# A nanobody against a Parcubacteria plasmid stabilization protein

A histidine, set in a helix among nonpolar neighbours, was the most distinctive residue of this site on a plasmid stabilization protein from the Parcubacteria group. The site also took in a second helix and a strand near the N-terminus. All structures and binding effects described here were computed, and only experiments could confirm them.

Target sequence, possibly a single domain of the protein: MRRLLTTPRFDRRLETFLKRHPELTATVHRAMTVLTGERYPANFRTHKLGGILKGCLGASISFEYRIVFVLSPGTICFIDIGTHDEVYR

Starting nanobody: EVQLQASGGGLVQAGGSLRLSCAASRSLSYSNIMGWYRQAPGKQRELVASIDGPFLTTYPDSVKGRFAISRDNAENTVYLQMNSLKPEDTAVYYCNTRNSAGEEFWGQGTQVTVSS

Co-folded model of the target and the binder:
């Protein structure tokens, strides 16, 4: 299991996101738990991001919603969460 | 530096419930690991619950299924819900946090006494 880190931006974005979408709380928690592990489900469609997000990975936590993170040896740092348009702006 | 203050302890009959609170003096990042420990007289302090990030929890077998840790970053507070309490849960309960730099900060304890 990787050590879980977050940024101040992610902390704020997660709190706002879960207030707006309380029904997705279990979904988000499960996704973040799986992402701390070594194996990622194919349906996350985890992929490298480009542009200003170069060095980050993106994963689908549902059809509409994305989570952005950075992997390092032994750590995962969560960067952003939201819709495709909100996260990849 | 952060100060932690645990509260909510008391006397309860076996099978009962208590909810402990741990208030932090300032906002804590989800990178901080929050934990609850307990120490009975003549025994070593032991972990009873930890939460990594917003939700990644760990419990020893002795309390798994009976205790639940949670955190509310908007309130700078961590909770321990204790259900189905047993006399062997009698101890002083402490909360702590560990930041990303590995520094630990401890709260003052709160006494939990479970009578038969």
């Amino acid at each position: 299991m990787r050590r879980l880190l977050t940024t101040p931006r992610f902390d704020r974005r997660l709190e706002t996101f879960l207030k707006r979408h309380p029904e997705l709380t279990a979904t988000v928690h499960r996704a973040m738990t799986v992402l701390t592990g070594e194996r990622y489900p194919a349906n996350f469609r985890t992929h490298k991001l480009g542009g200003i997000l170069k060095g980050c990975l993106g994963a689908s936590i549902s059809f509409e919603y994305r989570i952005v993170f950075v992997l390092s040896p032994g750590t995962i740092c969560f960067i952003d969460i939201g819709t495709h348009d909100e996260v990849y702006r | 530096e952060v100060q932690l203050q645990a509260s909510g302890g008391g006397l309860v009959q076996a099978g009962g419930s208590l909810r402990l609170s741990c208030a932090a003096s300032r906002s804590l990042s989800y990178s901080n690991i929050m934990g609850w420990y307990r120490q009975a007289p003549g025994k070593q302090r032991e972990l009873v619950a930890s939460i990594d990030g917003p939700f990644l929890t760990t419990y020893p077998d002795s309390v798994k299924g009976r205790f639940a840790i949670s955190r509310d970053n908007a309130e700078n507070t961590v909770y321990l819900q204790m259900n189905s309490l047993k006399p062997e849960d009698t101890a002083v309960y402490y909360c702590n946090t560990r930041n990303s730099a590995g520094e630990e900060f401890w709260g003052q304890g709160t006494q939990v006494t479970v009578s038969s």

Residues are numbered sequentially along each chain, not by an antibody scheme. Each trial made one mutation in the working design, meaning the best nanobody up to that point, and was compared with it.

In the starting model, CDR1 lay along the target's strand and the helix bearing Asp11. Binder residues Pro54, Phe55 and Leu56 of CDR2 covered the target's Leu14, His29, Met32 and Thr33. In CDR3, Asn99 made a backbone hydrogen bond to the target's Arg3.

## CDR1 and CDR2 across the strand and helices

The first trial, S31D, made the modelled interaction much weaker. Binder Ser31 had rested against the target's Leu5 and hydrogen-bonded to the backbone of Thr6. The variant could not be placed reliably, so its contacts were unknown. Aspartate normally cannot donate a hydrogen bond as serine does, and its charge may have been costly beside a leucine.

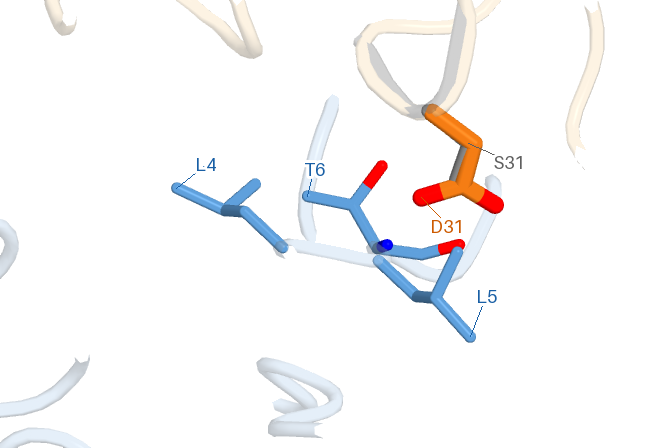
S31D laid onto the earlier pose near target Leu4, Leu5 and Thr6, with the old side chain gray, the new one orange and target residues blue. Throughout, dashed lines are the polar contacts of just the one model drawn; the text follows the consensus of the predictions, so the two can differ.

P54F also came out far behind in the prediction. Binder Pro54 had nestled against the target's Leu14 and Met32, and no dependable pose emerged with phenylalanine. Both side chains are nonpolar, so the likelier problems were the larger ring and the loss of proline's restraint on the loop.

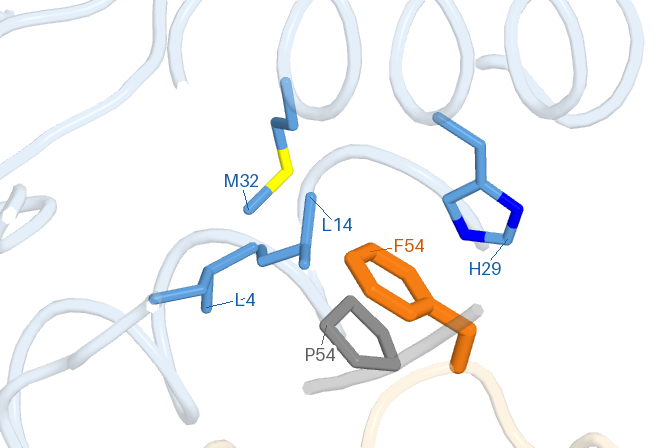
P54F with target Leu4, Leu14, His29 and Met32.

D52A was expected to reduce affinity. Binder Asp52 had only grazed the target's Leu4, and the alanine variant's placement was uncertain. So faint a contact did not explain the loss, though a polar group here may have helped to organize CDR2.

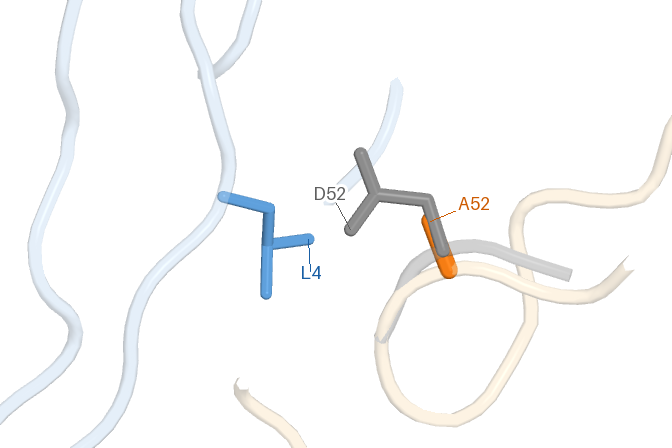
D52A beside target Leu4.

L56H was predicted to destabilize the complex. Binder Leu56 had leaned on the target's Thr33, whereas the histidine variant found no convincing binding mode. A rigid ring may have fitted poorly against this part of the helix.

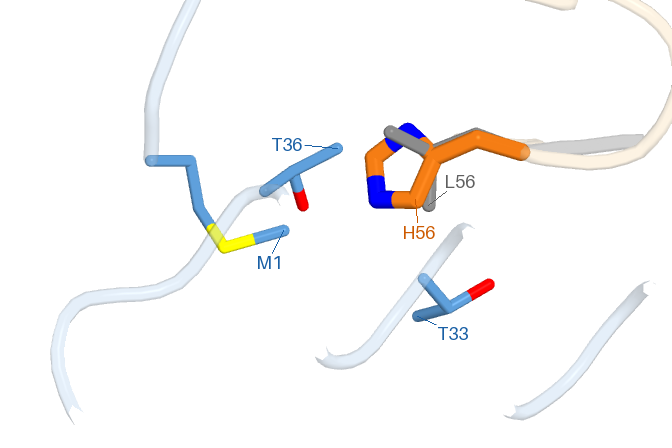
L56H with target Met1, Thr33 and Thr36.

With F55H, predicted binding fell sharply. Binder Phe55 had lain against the target's His29 and Met32, and the model lost its well-defined pose with the mutation. Histidine kept a flat ring but added polar nitrogens, which probably suited this partly nonpolar surface less well.

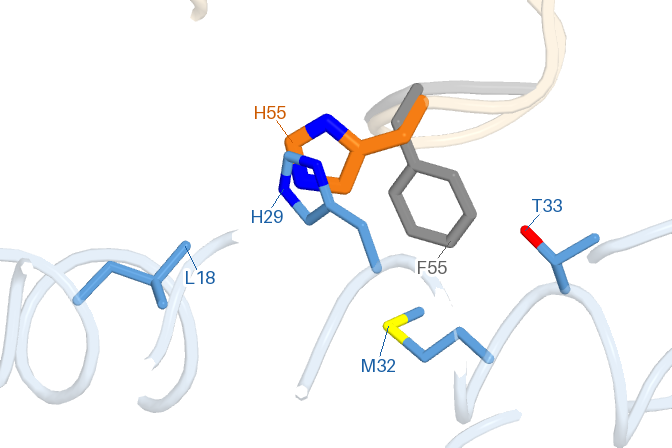
F55H laid onto the earlier pose, with target Leu18, His29, Met32 and Thr33.

## The CDR1 edge and the CDR2 tip

S29E was expected to reduce affinity greatly. Binder Ser29 had made only glancing contact with the target's Thr6 and Asp11. The variant had no trustworthy pose, but a longer, negatively charged side chain near Asp11 would plausibly have been repelled.

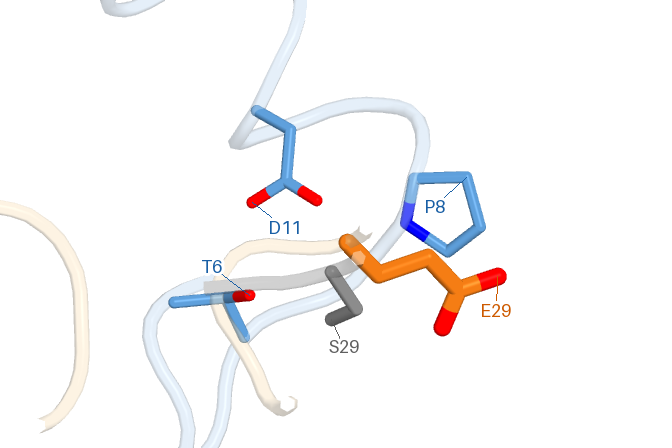
S29E near target Thr6, Pro8 and Asp11.

The modelled interaction became far weaker with F55Y, and the contacts of binder Phe55 with the target's His29 and Met32 gave way to an uncertain placement. Tyrosine adds only a hydroxyl, which may have lacked either room or a hydrogen-bonding partner.

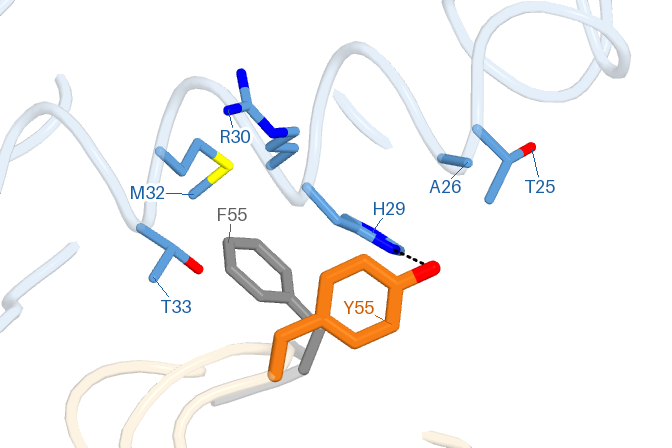
F55Y with target Thr25, Ala26, His29, Arg30, Met32 and Thr33.

S29G left predicted binding essentially unchanged. Glycine still brushed the target's Asp11 but no longer reached Thr6, and binder Leu56 picked up a contact with the target's Leu4. The serine side chain apparently contributed little in this pose. With no clear gain, the working design kept Ser29.

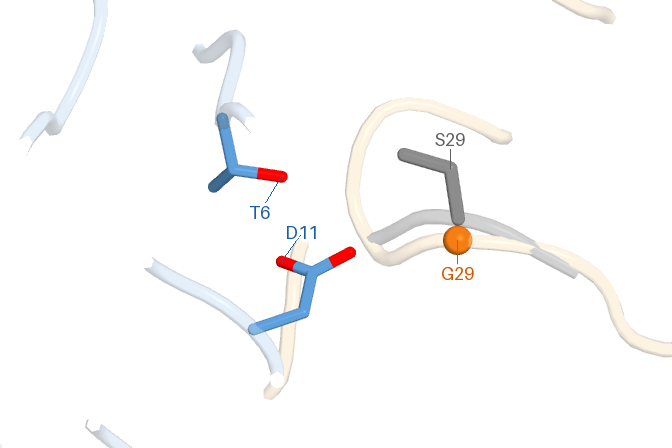
S29G beside target Thr6 and Asp11.

G53I was predicted to destabilize the complex severely. Binder Gly53 had just skimmed the target's Leu4, and the isoleucine variant could not be positioned with confidence. A branched side chain may have crowded the interface, or the turn may have needed backbone angles that glycine adopts most easily.

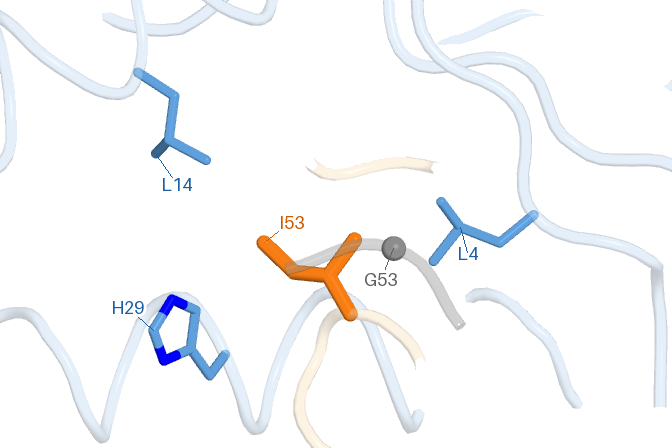
G53I with target Leu4, Leu14 and His29.

F55N finished far behind in the prediction. It replaced the binder ring that had covered the target's His29 and Met32 with a small amide, and no reliable pose resulted. As with histidine and tyrosine, polarity at position 55 seemed unwelcome.

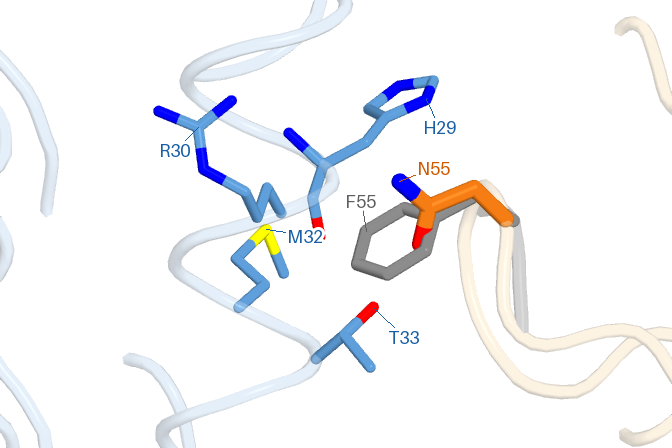
F55N laid onto the earlier pose, with target His29, Arg30, Met32 and Thr33.

## CDR3 beside the strand

S100Q weakened the modelled interaction. Binder Ser100 had been at the fringe of the target's Arg3 and Leu5, and the variant's binding mode was unresolved. Glutamine may have been too long for the space, although the contacts offered no clear explanation. The working design was still the starting sequence.

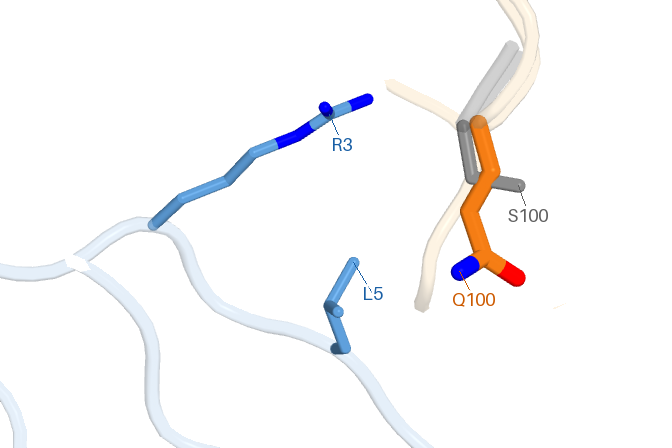
S100Q near target Arg3 and Leu5.

## CDR2 against the His29 helix

F55L came out ahead in the prediction and was carried into the working design. Where binder Phe55 had touched the target's His29 and Met32, leucine met His29, Arg30 and Thr33.

CDR1 shifted as well. Binder Tyr30 gave up its contacts with the target's Thr6 and Asp11, including a backbone hydrogen bond to Asp11. It instead settled against His29 and Met32 and hydrogen-bonded to His29. Leucine probably supplied enough nonpolar surface for the helix while leaving Tyr30 room that the aromatic ring had denied it.

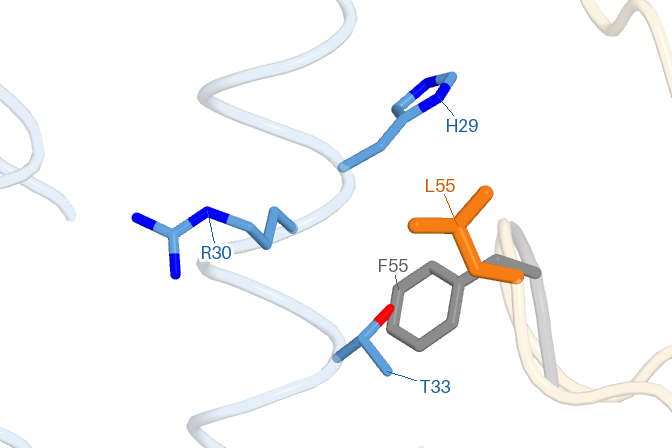
F55L with target His29, Arg30 and Thr33, the old binder laid onto the new pose.

L56S was expected to enhance affinity further, and it too was kept. In the working design, binder Leu56 now lay against the target's Met1, whereas serine made only light contact with Thr33. The gain therefore did not come from any evident new contact. Together with the histidine result, it suggested that a small side chain let the loop sit more comfortably, though the two trials had different neighbours at position 55.

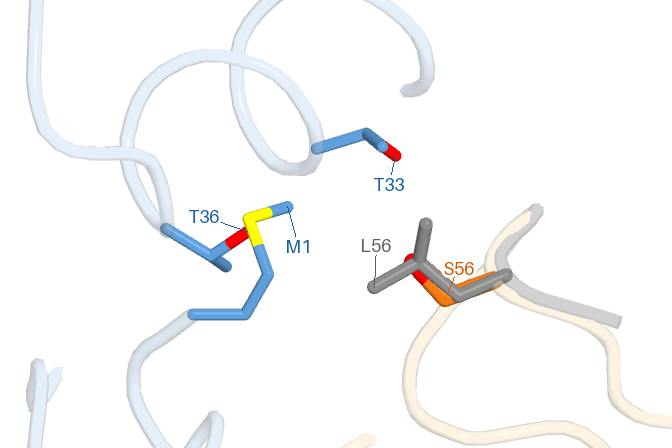
L56S with target Met1, Thr33 and Thr36.

L55F, which restored phenylalanine alongside the new Ser56, made the modelled interaction much weaker. Binder Leu55 had been touching the target's His29 and Thr33, and the ring spread over Leu18, Thr25, Val28, His29 and Met32.

Binder Tyr30 returned to the target's Thr6 and Asp11, losing both its packing and its hydrogen bond with His29. Binder Ser29 also lost a hydrogen bond it had been making to Asp11. The broader contact at position 55 seemed to come at the expense of CDR1, supporting the idea that Phe55 and Tyr30 competed for the same patch.

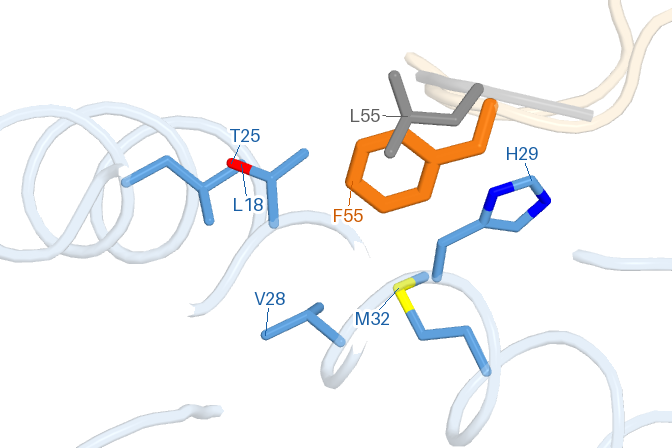
L55F with target Leu18, Thr25, Val28, His29 and Met32, the old binder laid onto the new pose.

L55A was predicted to destabilize the complex substantially. Binder Leu55 had fitted against the target's His29 and Thr33, but alanine scarcely reached Thr33. Making room was evidently not enough, and the position appeared to need leucine's nonpolar bulk as well. Leu55 stayed in the working design.

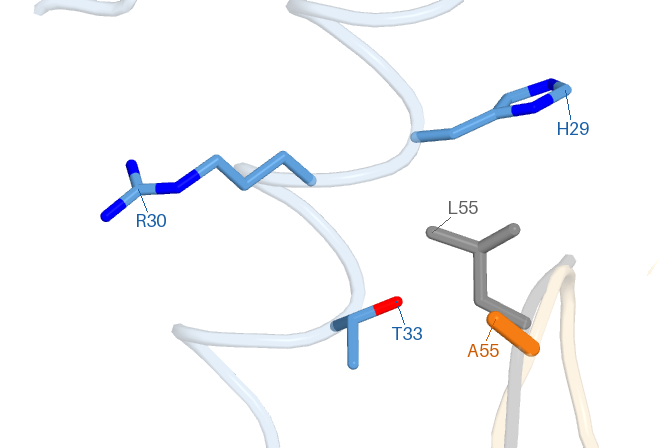
L55A with target His29, Arg30 and Thr33.

## CDR2 at the target's N-terminus

The modelled interaction grew stronger with D52Q, which joined the working design. By this stage binder Asp52 was forming a salt bridge with the target's Arg3. Glutamine gave that up, but hydrogen-bonded to the backbone of Arg2 and Leu4 and lay against Arg3 and Leu4.

Its longer reach and its amide, which can both donate and accept hydrogen bonds, probably suited the exposed backbone better than a carboxylate did. Alanine, tried earlier, could have offered neither kind of polar interaction.

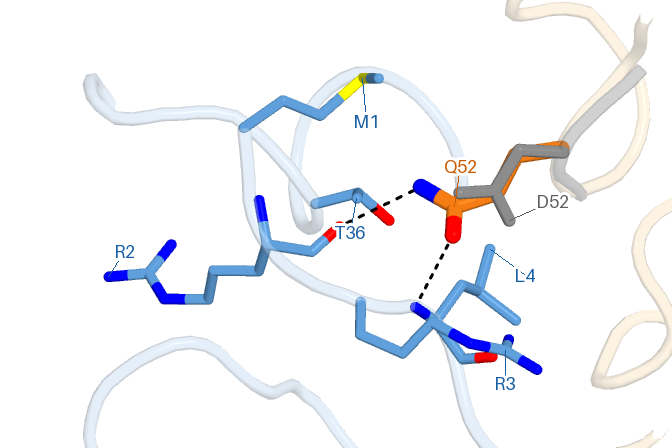
D52Q with target Met1, Arg2, Arg3, Leu4 and Thr36.

## The interface as a whole

The best design overall was D52Q+F55L+L56S. It came out far ahead of the starting nanobody in the prediction, with moderate confidence in its modelled interface.

Its sequence: EVQLQASGGGLVQAGGSLRLSCAASRSLSYSNIMGWYRQAPGKQRELVASIQGPLSTTYPDSVKGRFAISRDNAENTVYLQMNSLKPEDTAVYYCNTRNSAGEEFWGQGTQVTVSS

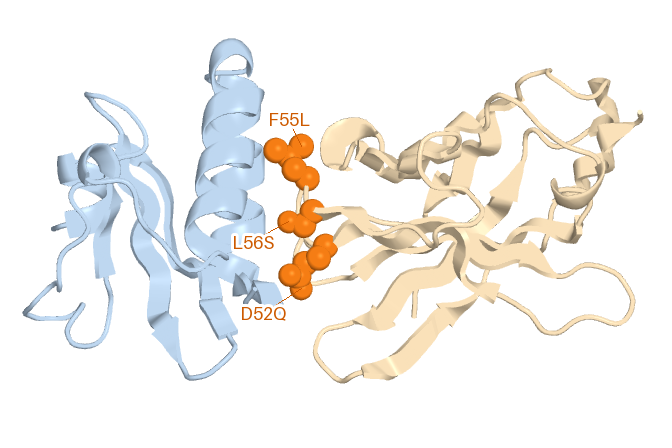
The whole final complex, with the target pale blue, the binder pale orange and the side chains at D52Q+F55L+L56S as orange spheres.

The predictions favored a binder that gripped two parts of this target. On the helices, the target's His29 was surrounded by binder Tyr30, Pro54 and Leu55. Tyr30, itself never mutated, hydrogen-bonded to that histidine and also touched Leu14 and Met32. Position 55 did best with a medium-sized aliphatic side chain reaching His29 and Thr33, flanked by proline at 54 and a small serine at 56.

Along the target's N-terminal strand, the models favored neutral hydrogen-bonding partners. Binder Gln52 engaged the backbone of Arg2 and Leu4, while Ser31 and Asn99 made backbone hydrogen bonds with Arg3. Ile33 added packing against Arg3, and Ser31 against Leu5. Binder Ser29 bonded to the target's Thr6 and Asp11, although glycine had served equally well in the starting pose.

For the binder, the predictions argued against acidic side chains at 29 and 31, added bulk at 53, 54 and 100, and alanine at 52. They also disfavored histidine at 56 and aromatic, polar or very small side chains at 55.